The target was a JAB domain-containing protein from Cyanophyceae.

Target sequence: MNPFIGYHLATSNNFPPYSQKLQEYWLAANGLFLRSHRRELEICLQIAQTQVAGLQPLEPYFRLKVPKVPSQAIAEIINAASINPQQEILFYLGVTNNQWWCHTPLQTASSTHVLSLESALDKSYTDSFVEMHSHGTLAAYPSSADNQEEKGKFRVFAIIGTLNTIPTIYTRIGIYNHFFDINPNQIFELPPQVKCLN

Starting minibinder sequence: MKIQGFKDNQGNRFYLSTYKLKSGKELAPLLMQDKDDEDDYDLGPFDPDDVTDEEFEEFEEFIEEFIQLLKDNPELDPN

A model of the two together, with the target as the first chain:
């Protein structure tokens, strides 16, 4: 039993205020929902579709509490990643006083992986909300290594790729043990040359 | 025992049942199974303040039966 995870039956079609839990499962007439929050985001996602008699239906939501990442920041990241597109590169993005910042951690990388050499306790990481990395000239879909590294975190994860042709972006939200593809436009103000993969 | 199985978007399995305690209180336990660990079932979040210690012991016995039933009946897998 995990004291940080809540489990609730939807006997009303309204959510109560957030509890002390890190995440909550809500069983509703129309499925199983995952609800969580952090400073930058309030989220409720339908993680499974099923029919449950005697319960009320729920509606999912995605409520970004900060401005979207501005297109200039994305353009600068693409430019930085394009300097050596044969090698992956990792960025941390966060927001302070409604202003997005970008930190490039000390890192080791190859054509197929990237790893931060910085402590996970550093404020540049703990204050960030978005982890973005480049697949360089390769497709921007997450690998099994990406899945393994990203599992267990509550963050937005984004990948840019095909930088030698038309830059592409893939975006998902990780909520601890769950991943959900999201439309990149929900988080980013994309430059017009960038194509969304999801 | 009435069991309803379903999967999430990642392939993790969930099994919902109902149980009425001797006190008359009704519980709706959810068992969770990671897609990569077919031999292990986790009891979904449960608030121990919803039940007395005696009721919780009764409930644990039911959960053991629920798990054993799933292990004995692979046709209950939601696919």
């Amino acid at each position: 039993m995990n004291p940080f995870i809540g489990y609730h039956l939807a006997t009303s079609n309204n959510f109560p205020p957030y509890s002390q839990k890190l995440q909550e499962y809500w069983l509703a007439a129309n499925g199983l929902f995952l609800r969580s929050h952090r400073r930058e985001l309030e989220i409720c996602l339908q993680i499974a579709q099923t029919q449950v008699a005697g319960l009320q239906p729920l509606e999912p939501y995605f409520r970004l509490k900060v401005p979207k990442v501005p297109s200039q920041a994305i353009a600068e990241i693409i430019n930085a990643a394009s300097i050596n597109p044969q090698q992956e590169i990792l960025f941390y993005l966060g927001v302070t006083n409604n202003q997005w910042w970008c930190h490039t951690p000390l890192q080791t990388a190859s054509s197929t992986h990237v790893l931060s050499l910085e402590s996970a306790l550093d404020k540049s990481y703990t204050d960030s909300f978005v982890e973005m990395h480049s697949h360089g000239t390769l497709a921007a879909y997450p690998s099994s290594a990406d899945n393994q590294e990203e599992k267990g975190k509550f963050r937005v994860f984004a990948i840019i790729g095909t930088l030698n042709t038309i830059p592409t972006i893939y975006t998902r939200i990780g909520i601890y043990n769950h991943f959900f593809d999201i439309n990149p436009n929900q988080i980013f103000e994309l430059p017009p040359q960038v194509k969304c993969l999801n | 025992m009435k069991i309803q199985g379903f999967k999430d978007n990642q392939g993790n399995r969930f099994y919902l049942s109902t149980y009425k305690l001797k006190s008359g209180k009704e519980l709706a336990p959810l068992l969770m199974q990671d897609k990569d660990d077919e031999d292990d079932y986790d009891l979904g979040p449960f608030d121990p303040d919803d039940v007395t210690d005696e009721e919780f012991e009764e409930f644990e016995e039911f959960i053991e039966e629920f798990i054993q039933l799933l292990k004995d009946n692979p046709e209950l897998d939601p696919n």

All structures and binding effects here were computed rather than measured, and may be mistaken.

## Step 1: N9Q

After N9Q, the binder was predicted to lose affinity relative to the starting design. The binder's loop residue N9 had formed a backbone-to-backbone hydrogen bond with target I47, bonded to the backbone of target F179 and rested against target F180. With glutamine, no reliable bound arrangement emerged. The extra methylene may have spoiled the spacing this loop needed in the starting design.

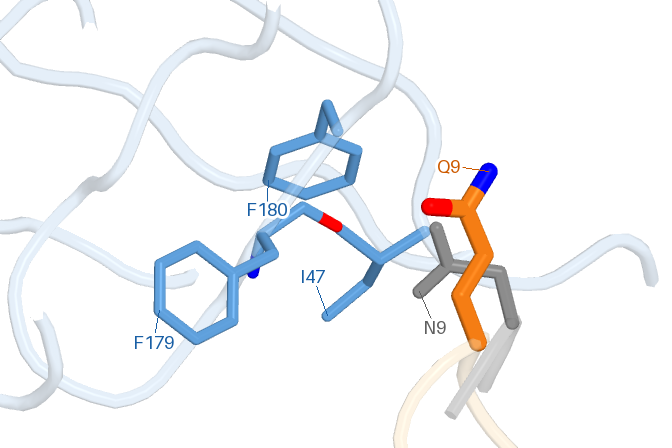
N9Q beside target I47, F179 and F180, with the old side chain in gray, the new one in orange and target residues in blue. In every panel, a dashed line is a polar contact in that particular model; the text counts only contacts that most of the models share.

## Step 2: N9I

The predicted outcome of N9I for engagement of the target was a loss. Isoleucine has no side-chain amide to offer the backbone of target F179, and its branching can restrict a loop. Either could have mattered, but the complex was too uncertain to show new contacts.

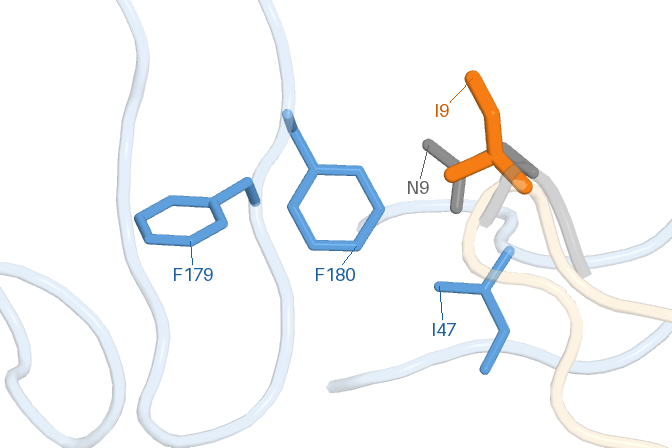
N9I with target I47, F179 and F180.

## Step 3: D8Y, N9Y and L30Y

With D8Y, N9Y and L30Y, the binder was predicted to underperform the working design, still the starting sequence. Binder D8 and N9 had met target I47, while binder L30 had lain against target Y7 and L32. The variant could not be placed with confidence. Bulky rings may have crowded these sites, though no single tyrosine could be blamed.

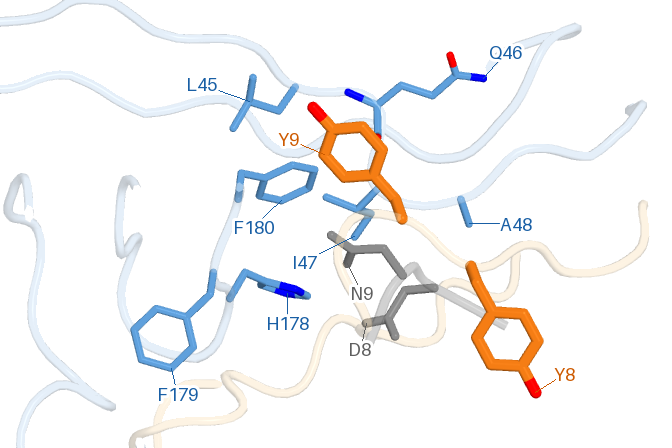
N9Y and D8Y, laid onto the earlier design's pose, with target L45, Q46, I47, A48, H178, F179 and F180.

## Step 4: M32V

For the M32V variant, binding was expected to decrease relative to the working design. M32, on the binder's fifth strand, had reached the ring of target Y25. Valine is hydrophobic too, but may have been too short to span that distance. No dependable model of the complex was available to confirm this.

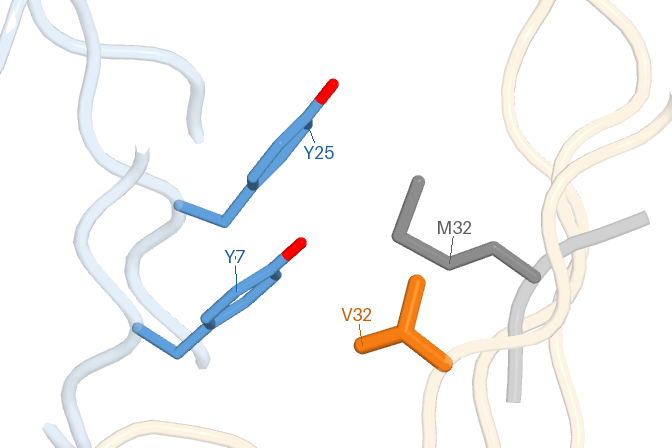
M32V near target Y7 and Y25.

## Step 5: L30E, D34R and F56Y

Once L30E, D34R and F56Y were introduced, the modelled interaction weakened. Binder L30 had covered target Y7 and L32, binder D34 had formed a salt bridge with target K151, and F56 in the binder's helix had touched target M1. The variant's binding mode was unresolved. A carboxylate on a hydrophobic patch and an arginine facing a lysine were both plausible costs, but their effects could not be separated.

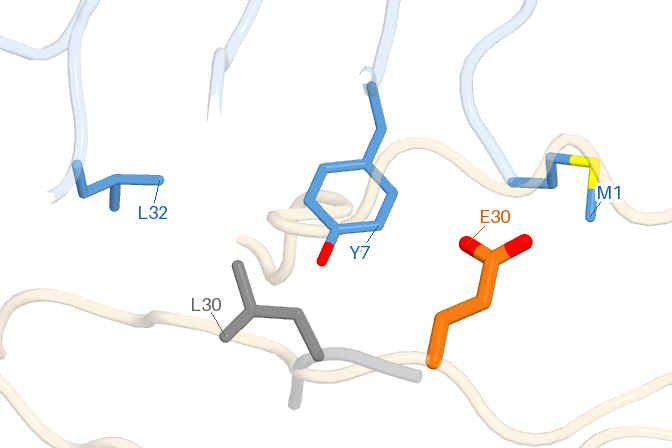
L30E, laid onto the earlier design's pose, with target M1, Y7 and L32.

## Step 6: E26H, M32L and L43I

After E26H, M32L and L43I, the binder showed a loss in predicted affinity against the working design. Of these binder strand residues, only M32 had held a steady target contact, with Y25. The variant gave no trustworthy complex, so the contacts could not identify the cause.

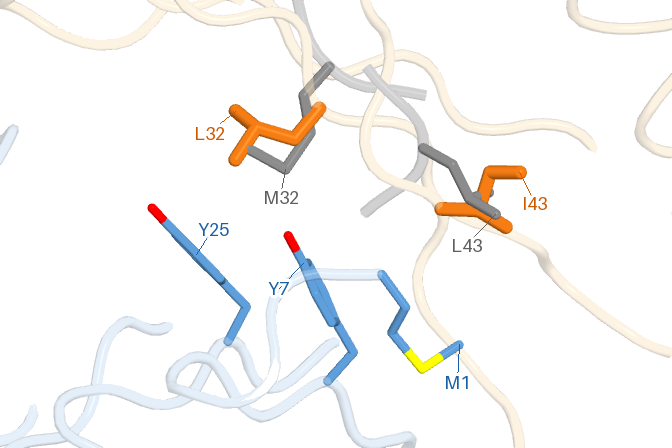
M32L and L43I with target M1, Y7 and Y25.

## Step 7: F6L and M32D

The computed result of F6L with M32D was a loss of binding. F6, on the binder's first strand, had spread across target L32, A48 and T50, and binder M32 had met target Y25. Leucine offers less surface than phenylalanine, and aspartate is a poor partner for an aromatic face. Both explanations remained inferences, as the variant had no well-defined position on the target.

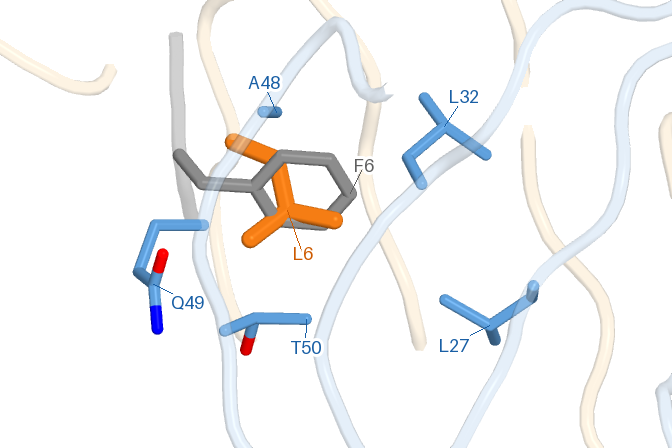
F6L with target L27, L32, A48, Q49 and T50.

## Step 8: F6M

Assessed alone, F6M was predicted to underperform the working design. It removed the binder's ring from target L32, A48 and T50, and no convincing bound structure followed. In this background, a flexible chain may have been a poor substitute for a flat, rigid surface. The starting sequence remained the working design.

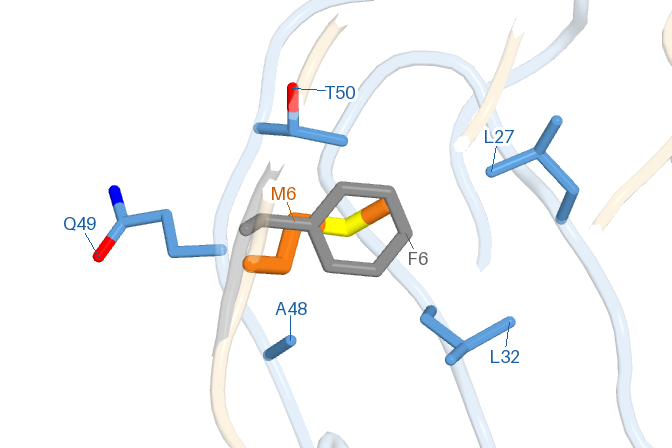
F6M with target L27, L32, A48, Q49 and T50.

## Step 9: L43I

With L43I alone, binding was expected to increase greatly over the working design. Position 43, on the binder's sixth strand, made no lasting target contact before or after, although binder L16 gained a contact with target V52. That hardly explained so large an effect. Isoleucine favors strands and may have steadied the binder's sheet.

The change was carried forward. It also suggested that the loss in step 6 came from adding E26H, M32L or both.

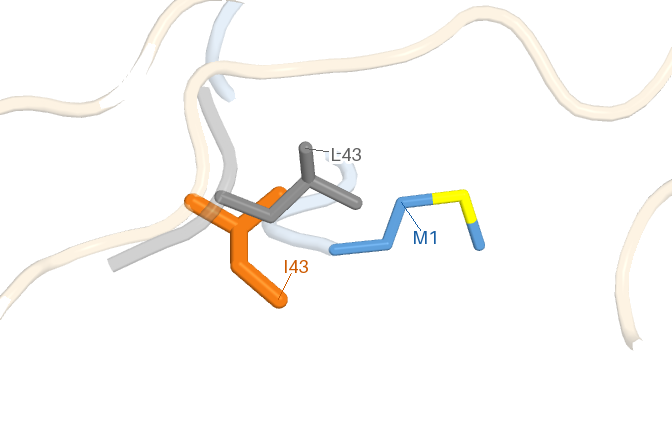
L43I with target M1.

## Step 10: F6M, L16I and P45I

Once F6M, L16I and P45I were introduced, the predicted interaction strengthened, and all were kept. Binder M6 held target A48 and T50 but not L32, and binder I16 retained target L27 while releasing V52. Binder position 45 moved from target I5, G6 and Y7 to target M1.

Elsewhere, binder F14 gained target I47 and H178, and binder L30 gained target Y25. Binder N9 lost its hydrogen bonds to target I47 and F179, as did binder Q10 to target N177. The interface seemed to have resettled, trading loop hydrogen bonds for packing by the sheet. No single change could be credited, and the earlier loss with F6M suggested that its surroundings mattered.

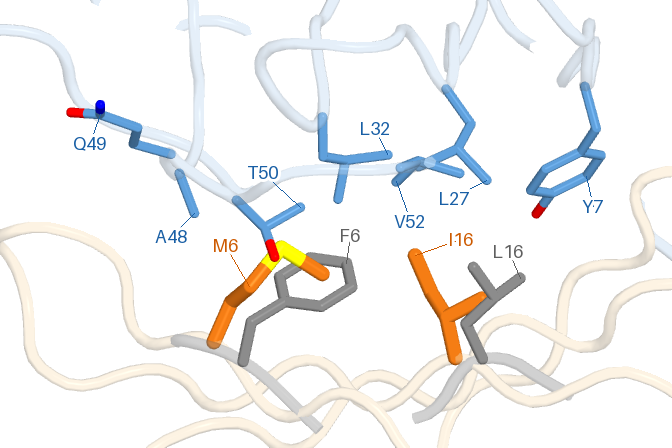
F6M and L16I with target Y7, L27, L32, A48, Q49, T50 and V52.

## Step 11: L30I and G44V

After L30I and G44V, predicted affinity fell far below that of the working design. Binder L30 had nestled among target Y7, Y25 and L32, while binder G44 had only grazed target Y7. The variant could not be reliably positioned. Branching nearer the backbone may have spoiled the fit at position 30, or valine may have lacked room at 44. Neither change was kept.

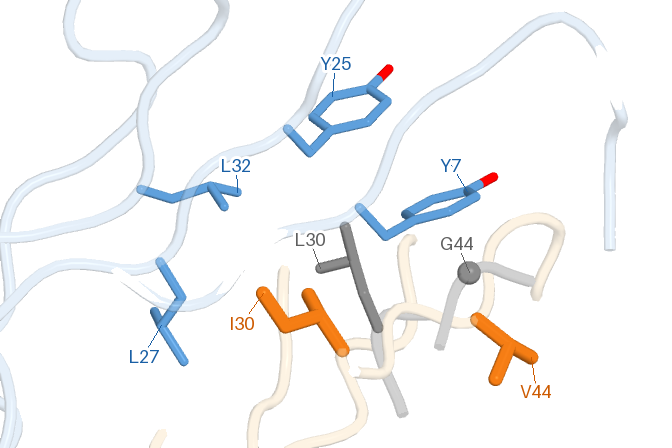
L30I and G44V with target Y7, Y25, L27 and L32.

## Step 12: M32I

The predicted outcome of M32I for engagement of the target was essentially no change. Isoleucine met target Y25 as methionine had. Binder D47 gained a backbone hydrogen bond with target Y7, along with bonding and packing to target H8, while binder L30 lost target L32. These shifts may have offset one another, and the working design retained M32.

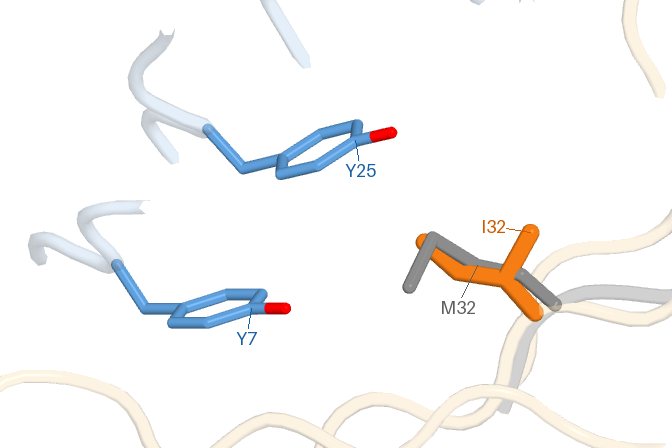
M32I near target Y7 and Y25.

## Step 13: K7M, D8F and F14M

Carrying K7M, D8F and F14M, the binder was predicted to underperform the working design by a wide margin. Binder K7 had only brushed target A48, whereas M7 lay against target L32 and A48. Binder F8 scarcely reached target I47, which D8 had contacted. On the binder's second strand, M14 kept target I47 but gave up the ring's contacts with target L32 and H178.

Binder Q4 also lost its hydrogen bond to target Q51, and new contacts from binder N12, F46 and D47 did not compensate. Removing the F14 ring was a plausible cause, but was never tested alone. The changes were dropped.

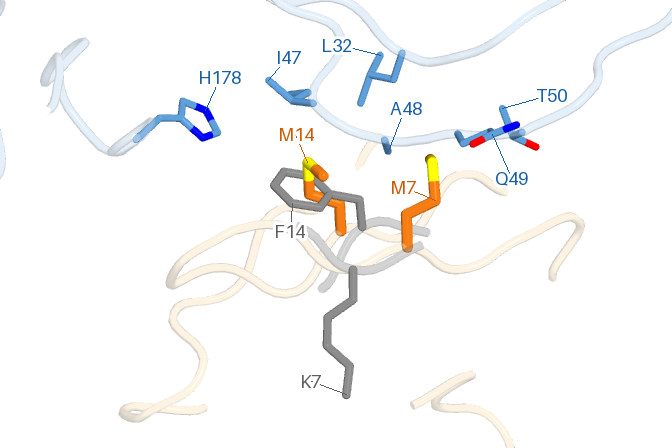
F14M and K7M with target L32, I47, A48, Q49, T50 and H178.

## Step 14: Q10Y and D34L

For the variant with Q10Y and D34L, binding was expected to increase relative to the working design. Binder Y10 preserved the loop's contact with target F179 and added hydrogen bonds to target R172 and D181. Tyrosine plausibly suited this site because its ring can pack while its hydroxyl both donates and accepts hydrogen bonds.

Binder position 34, also in a loop, exchanged its salt bridge with target K151 for contact with target N177, and binder D36 took over the bridge. Binder F46 gained target L32 and binder D47 paired with the backbone of target Y7, while binder D8 left target I47. Both changes were carried forward, their separate contributions unknown.

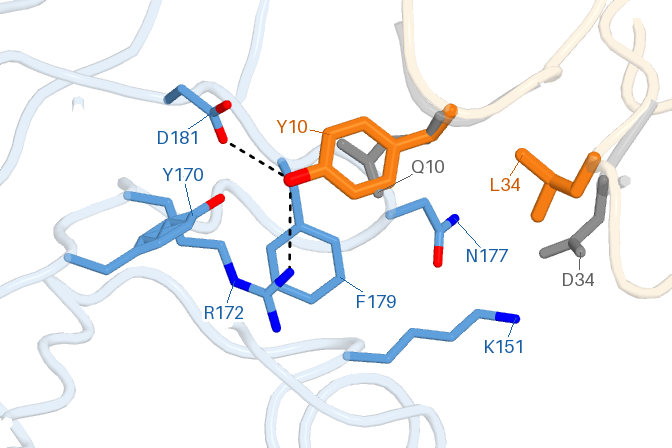
Q10Y and D34L with target K151, Y170, R172, N177, F179 and D181.

## Step 15: M32L

Once M32L was introduced, the modelled interaction persisted at about the same strength. The binder's side chain switched from target Y25 to target H178. Binder Y10 lost its hydrogen bond to target R172, and binder L30 lost target L32. Leucine appeared to offer an alternative fit with no net advantage, so M32 stayed.

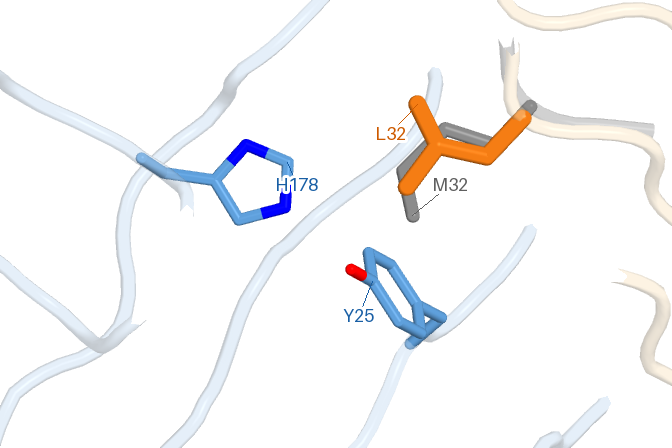
M32L with target Y25 and H178.

## Step 16: N9Q and M32L

After N9Q and M32L, predicted affinity was about level with the working design. Binder L32 again met target H178 instead of Y25, and binder Y10 again lost target R172. Binder N9 no longer had a stable contact, and Q9 only skimmed target F179, F180 and D181. Glutamine was probably tolerated here, unlike in step 1, because the asparagine's hydrogen bonds were already gone. Neither change was kept.

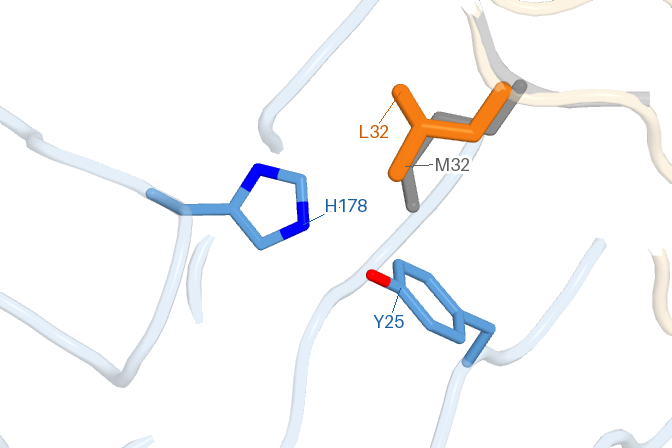
M32L in the step 16 variant, with target Y25 and H178.

## The final design

The best design was that of step 14, carrying F6M, Q10Y, L16I, D34L, L43I and P45I. It was predicted to bind far better than the start, with a confidently modelled interface.

Final sequence: MKIQGMKDNYGNRFYISTYKLKSGKELAPLLMQLKDDEDDYDIGIFDPDDVTDEEFEEFEEFIEEFIQLLKDNPELDPN

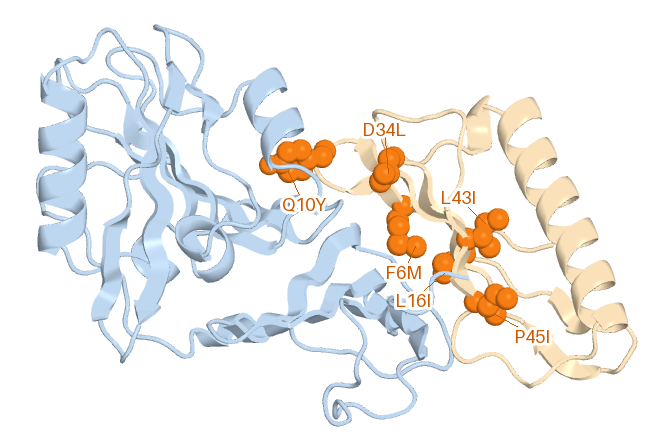
The whole final complex, with the target in pale blue, the binder in pale orange and side chains that differ from the start as orange spheres.

## What this target wanted from a binder

The predictions favored a hydrophobic sheet face over target Y7, Y25, L27, L32, I47 and A48. Binder F14 and L30 were central to it, supported by M6 and I16, while the loop ring of binder F46 spanned target Y7, H8, L9, Y25, L27 and L32. Binder position 32 accepted methionine, isoleucine or leucine in later designs, whereas valine lost ground in the starting one. Isoleucine at binder position 43 gave the only gain traceable to a single change, despite having no steady target contact.

Around that face, the favored design placed polar partners: binder Q4 at target T50 and Q51, a tyrosine at binder position 10 for target R172 and D181, an aspartate near target K151, and binder D47 along target Y7 to L9. Leucine at binder position 34 rested on target N177.

The predictions disfavored variants that replaced binder L30 or F14, put a charge at binder position 30 or 32, put a ring at 8 or gave G44 a side chain, though each warning came from combined changes. Binder positions 6 and 9 depended on context: F6M and N9Q each lowered predicted binding at the start, and were tolerated only in designs whose interface had shifted.